# Tuning a helical minibinder against ribosomal protein uL11m

The surface this binder covered was mostly helical, with a few loops and a little strand at its margins. It belonged to uL11m, a large ribosomal subunit protein from land plants.

Target sequence: MATLKEILTRRPISATIRLTVDAGAAKPGPPVGPALGQYKLNSMAFCKDFNARTQKFKPGTPMAVTISAFKDGTFEFTVKSPSVTWYLKQAAGIELGSGRPGHVTASTLTLKHVYEIAKIKQSDPFCQYMPLASICKSIIGTANSMGIKVQKELD

The starting design was an 88-residue minibinder of two helices joined by a loop: QSEEEEEEIFEEFEEALQDAQREFERELEAILEQMKELREKYPIDDPKYRKEIDKILDRIDKLFEYYERRFSELFREFERALEEARQQ

A script chose the changes, and each trial was built on and compared with the best design so far, the incumbent. Every structure and outcome here came from computation, and nothing was measured.

Trial 1. M35F+R50M+E83A replaced the binder's Met35, which lay against the target's Thr142 and Ser145 from helix 1, and two helix 2 residues with no steady target contact. As a result, predicted affinity was gained, and the variant became the incumbent. Phe35 kept the same partners, while Met50 and Ala83 made no lasting contact. A broad, rigid ring may have covered that patch better, though the three changes were not tested separately.

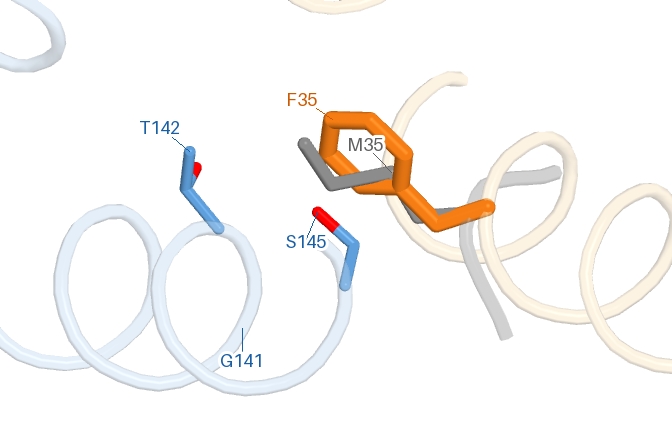
M35F beside the target's Gly141, Thr142 and Ser145, with the old binder overlaid on the new pose (old side chain gray, new one orange, target residues blue). The close-ups each come from a single predicted structure, whose polar contacts are dashed; the text goes by what most predictions agree on, which may be fewer bonds.

Trial 2. E29W+I60F changed Glu29 in helix 1, which formed a salt bridge with the target's Lys137, and Ile60 in helix 2, which grazed Thr142. The pair left the design a much weaker predicted binder, with no reliable placement on the target. Tryptophan could not supply the salt bridge, and Phe60 may have crowded the interface.

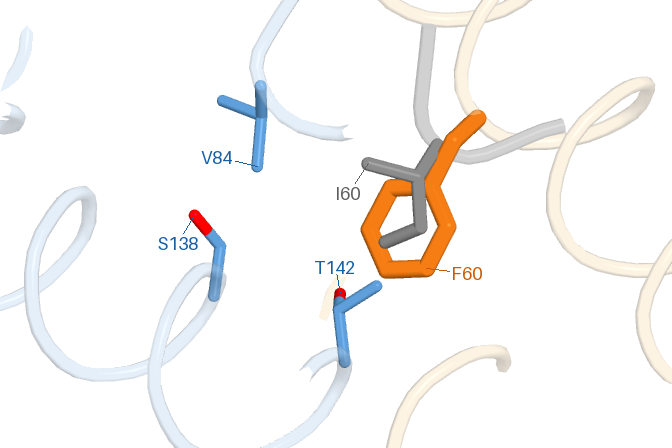
I60F overlaid on the incumbent's pose, with the target's Val84, Ser138 and Thr142.

Trial 3. E29D+R39G shortened the acid paired with the target's Lys137 and removed the helix 1 arginine that hydrogen-bonded to the backbone of Asn144. Predicted affinity fell sharply relative to the incumbent. Asp29 kept the salt bridge, but Gly39 had no steady partner. Further away, the binder's Gln21 and Phe24 lost their packing on Tyr129 and Pro131, respectively. Glycine was the likelier cause, since it removed a hydrogen bond and tends to loosen helices.

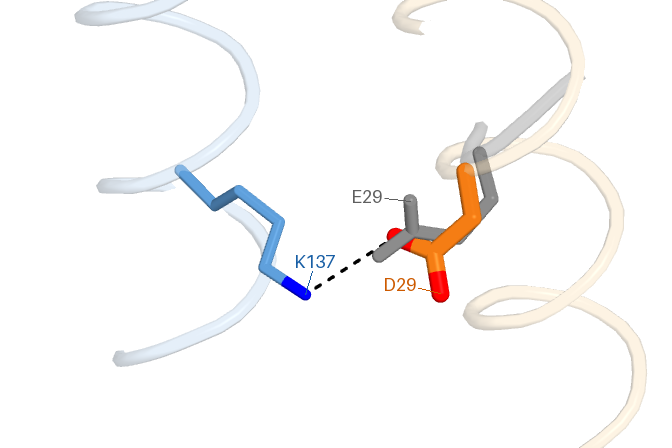
E29D with the target's Lys137.

Trial 4. D45E+L57F altered a loop aspartate with no regular target contact and Leu57, which rested on the target's Thr85 and Met146 from helix 2. The complex was predicted to be far looser than the incumbent's, and its arrangement was uncertain. The ring may have been too large for the space that leucine filled.

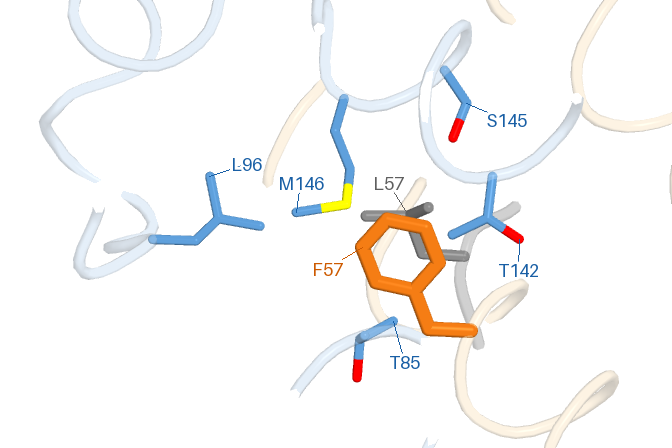
L57F among the target's Thr85, Leu96, Thr142, Ser145 and Met146.

Trial 5. S72T+R86I changed two helix 2 residues: Ser72, against the target's Phe126, and Arg86, against Leu8. Much of the predicted affinity was lost, and no dependable pose emerged. Both replacements branch close to the backbone, which helices tend to disfavor, but the cause remained unclear.

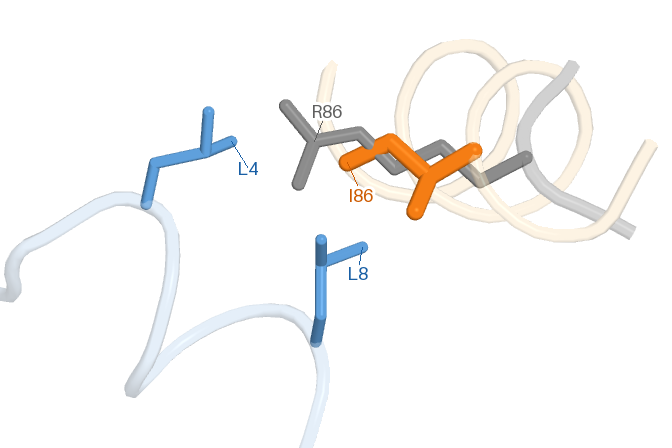
R86I overlaid on the incumbent's pose, near the target's Leu4 and Leu8.

Trial 6. E25N+R86G replaced Glu25 in helix 1, hydrogen-bonded to the target's Ser134, and again removed the arginine beside Leu8. This left a weaker binder in the prediction. Asn25 kept the hydrogen bond, while Gly86 lost the Leu8 contact. The binder's Phe35 picked up Gly141, but Gln21 no longer packed against Tyr129, nor Phe75 against Ile7. The grip near the target's N-terminus may have slackened.

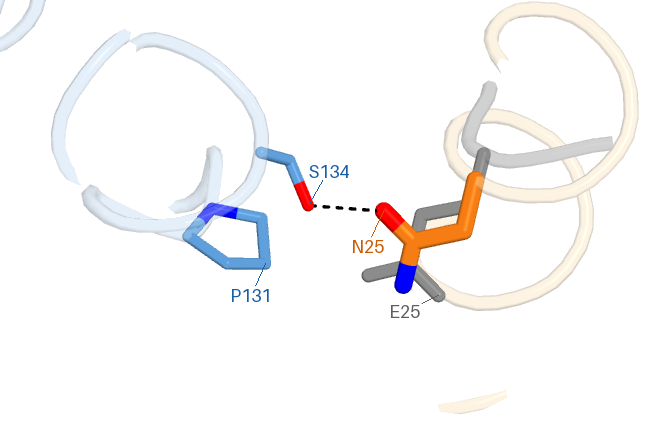
E25N with the target's Pro131 and Ser134.

Trial 7. F35Y+D61H added a hydroxyl to the ring lying on the target's Thr142 and Ser145. It also replaced Asp61 in helix 2, which hydrogen-bonded to Ser83 and Thr85 and packed against the latter. Predicted affinity dropped steeply, and the binder could not be placed with confidence. Histidine may have disrupted those hydrogen bonds, or the new hydroxyl may have lacked room.

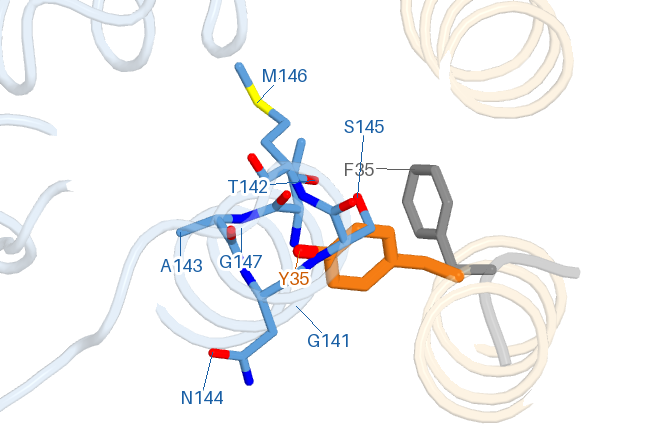
F35Y overlaid on the incumbent's pose, with the target's Gly141 through Gly147.

Trial 8. F24V+L32Q+I53Y changed three hydrophobic contacts. In helix 1, Phe24 covered the target's Met130, Pro131 and Ser134, and Leu32 lay on Lys137 and Gly141. In helix 2, Ile53 met Ser145 and Met146. The modelled complex was likely far looser than the incumbent's, with no trustworthy pose. Making one side chain smaller, one polar and one bulkier could each have spoiled the fit.

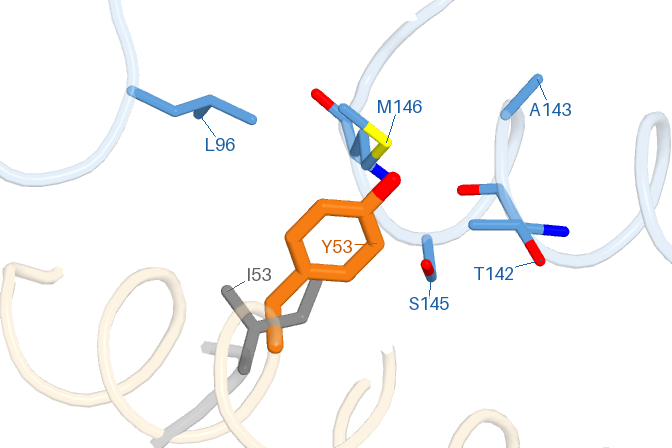
I53Y overlaid on the incumbent's pose, with the target's Leu96, Thr142, Ser145 and Met146.

Trial 9. F10L+L28S changed two helix 1 residues: Phe10, which had no steady target contact, and Leu28, which sat against the target's Ser134 and Ser138. Predicted affinity was neither clearly gained nor lost, so the incumbent stayed. Ser28 hydrogen-bonded to Ser138, and Leu10 remained out of contact. The binder's Gln21 shifted its packing from Tyr129 to Pro131, Ile53 left Ser145, and Glu68 was no longer close to the like-charged Asp124. The new hydrogen bond may have offset the lost leucine packing.

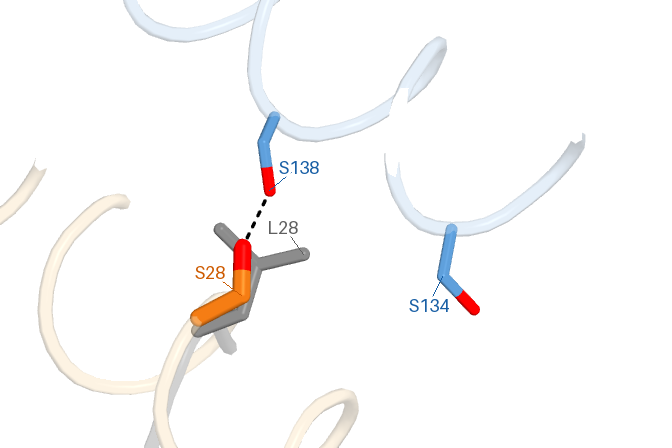
L28S with the target's Ser134 and Ser138.

Trial 10. F13Y+L32R+F71Y changed Phe13, which brushed the target's Tyr129 from helix 1; Leu32, on Lys137 and Gly141; and Phe71, which pressed on Tyr129 and Met130 from helix 2. The result was predicted to be a far weaker binder, without a settled pose. Arg32 would have put a positive charge beside Lys137, and the added hydroxyls may have suited the nonpolar packing poorly.

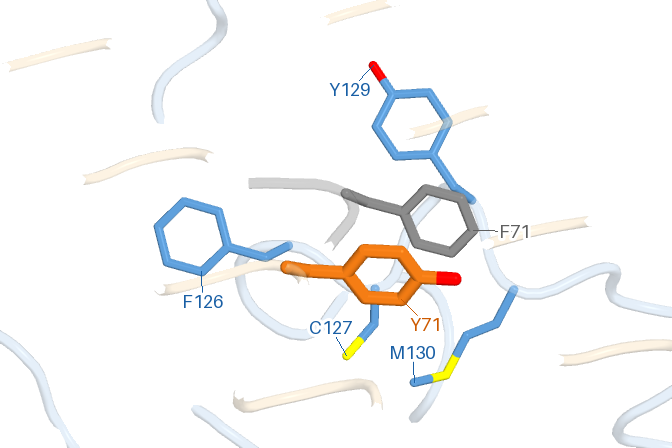
F71Y with the target's Phe126, Cys127, Tyr129 and Met130.

Trial 11. L28M+L32F+D45S replaced the leucine on the target's Ser134 and Ser138, the leucine on Lys137 and Gly141, and the loop aspartate that lacked a steady partner. Computed affinity fell far below the incumbent's, and the binder's position was uncertain. Glycine lets a neighboring helix approach closely, so Phe32 may have been too bulky opposite Gly141.

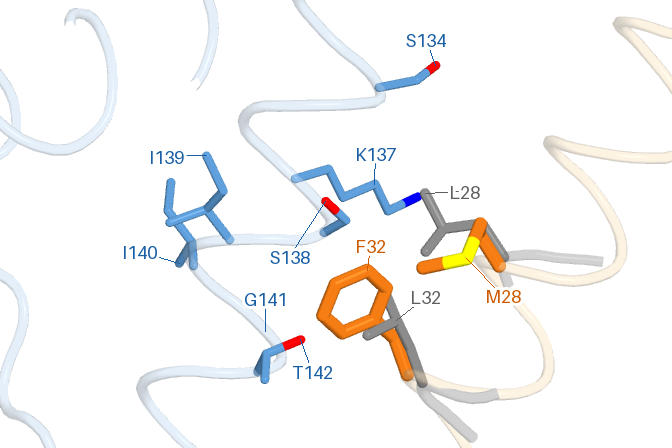
L32F and L28M overlaid on the incumbent's pose, with the target's Ser134 and Lys137 through Thr142.

Trial 12. I44A+Y49N trimmed Ile44 in the loop, which lightly touched the target's Asn144 through Gly147, and Tyr49 in helix 2, which hydrogen-bonded to the backbone of Ser145. The complex was expected to be much looser than the incumbent's, and no convincing pose was found. Asparagine was probably too short to reach that backbone, and alanine offered less cover nearby.

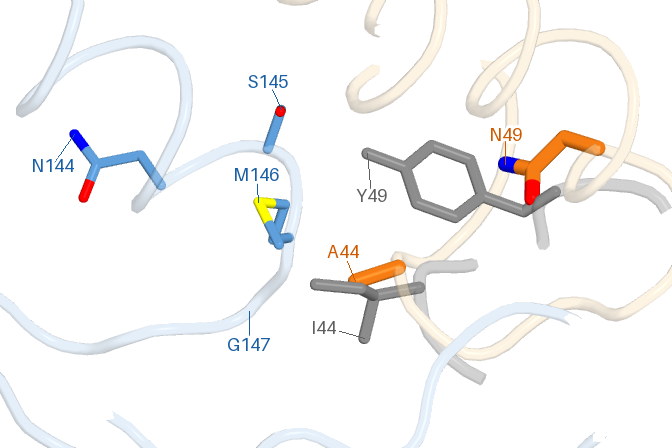
I44A and Y49N overlaid on the incumbent's pose, with the target's Asn144, Ser145, Met146 and Gly147.

Trial 13. E25M+E79Y+A83V changed Glu25, hydrogen-bonded to the target's Ser134, and two helix 2 residues: Glu79, against Ile7, and Ala83, with no steady contact. A large loss of affinity was predicted, with no reliable pose. Methionine was unlikely to preserve the hydrogen bond, though the bulkier helix 2 residues could also have interfered.

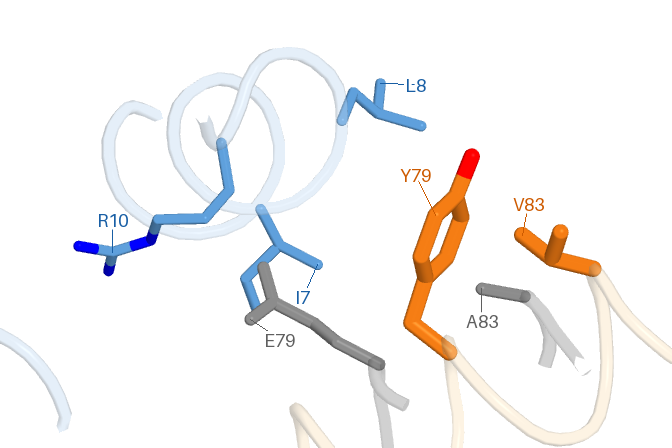
E79Y and A83V with the target's Ile7, Leu8 and Arg10.

Trial 14. L28D+E29D put aspartate in place of both the leucine on the target's Ser134 and Ser138 and the glutamate paired with Lys137. This left a stronger predicted binder, which became the incumbent. Asp28 hydrogen-bonded to Ser138 and packed against it, while Asp29 kept the salt bridge. The binder's Gln21 gained packing on Pro131 as Phe24 lost it, and Glu25 gained packing on Ser134. Short acids plausibly suited this patch of serines and lysine, although neither change was isolated. The result also strengthened the suspicion that R39G had caused the loss in trial 3.

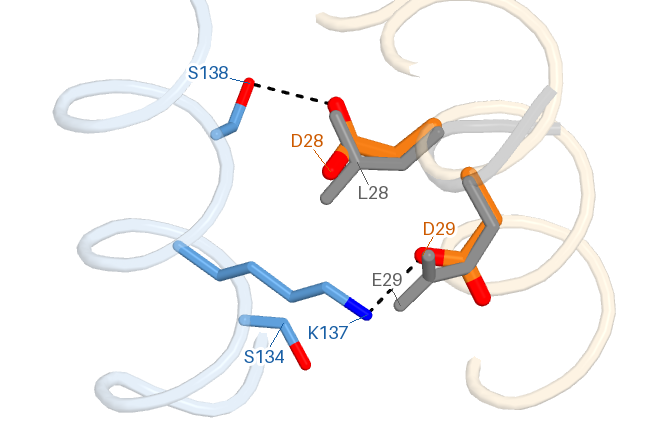
L28D and E29D with the target's Ser134, Lys137 and Ser138.

Trial 15. Q21D+E33A+S72A changed Gln21 in helix 1, which hydrogen-bonded to the backbone of the target's Tyr129 and touched Pro131; Glu33, with no steady contact; and Ser72, on Phe126. Predicted affinity fell heavily relative to the incumbent. Asp21 still touched Pro131 but hydrogen-bonded to Ser134 instead. Ala33 had no steady partner, and Ala72 stayed on Phe126. The binder's Asp54 gained a salt bridge with Lys89, Ile60 packed on Thr85, and Asp61 hydrogen-bonded to Ser83. Losing the backbone bond may have outweighed these gains, but the contacts did not settle it.

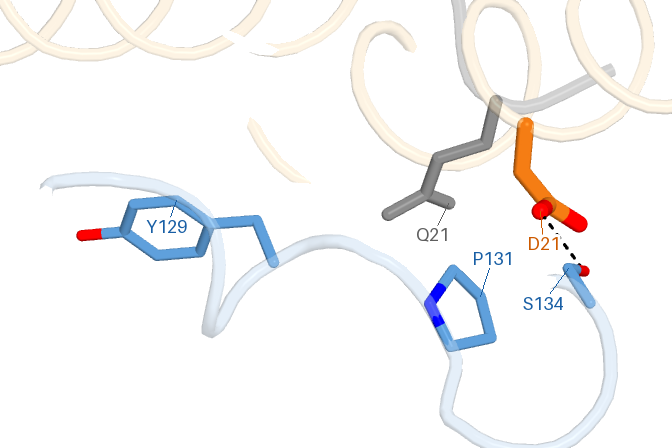
Q21D with the target's Tyr129, Pro131 and Ser134.

The best design overall came from trial 14. It carried L28D+E29D+M35F+R50M+E83A and had a confidently modelled interface, with better predicted binding than the start.

Final sequence: QSEEEEEEIFEEFEEALQDAQREFEREDDAILEQFKELREKYPIDDPKYMKEIDKILDRIDKLFEYYERRFSELFREFERALAEARQQ

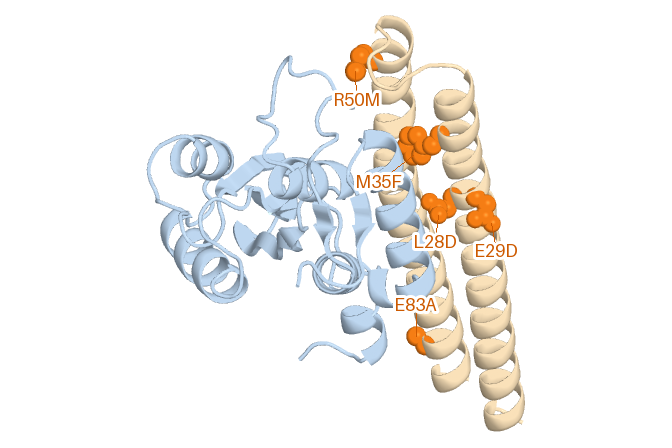
The final complex, with the target pale blue, the binder pale orange and the side chains that differ from the start as orange spheres.

The predictions favored a hydrophobic core with well-placed polar partners. The binder's Leu17, Phe71 and Phe75 covered the target's Phe126, Tyr129 and Met130, while Phe64 lay against Val84, Met130, Ile135 and Ser138. Phe24 rested on Ser134, Leu32 on Gly141 and Lys137, Phe35 on Thr142 and Ser145, and Leu57 on Thr85 and Met146.

For the polar sites, the favored design placed Asp28 at the target's Ser138, Glu25 at Ser134 and Asp61 at Thr85, with Asp29 and Glu68 meeting Lys137 and Lys80. The long side chains of the binder's Gln21, Arg39 and Tyr49 reached the target backbone at Tyr129, Asn144 and Ser145, respectively.

The predictions argued against shortening those three side chains, replacing Leu32, putting glycine in the helices, or adding aromatic bulk at binder positions 53, 57 and 60. Because every trial combined changes, these cautions were inferences about individual positions.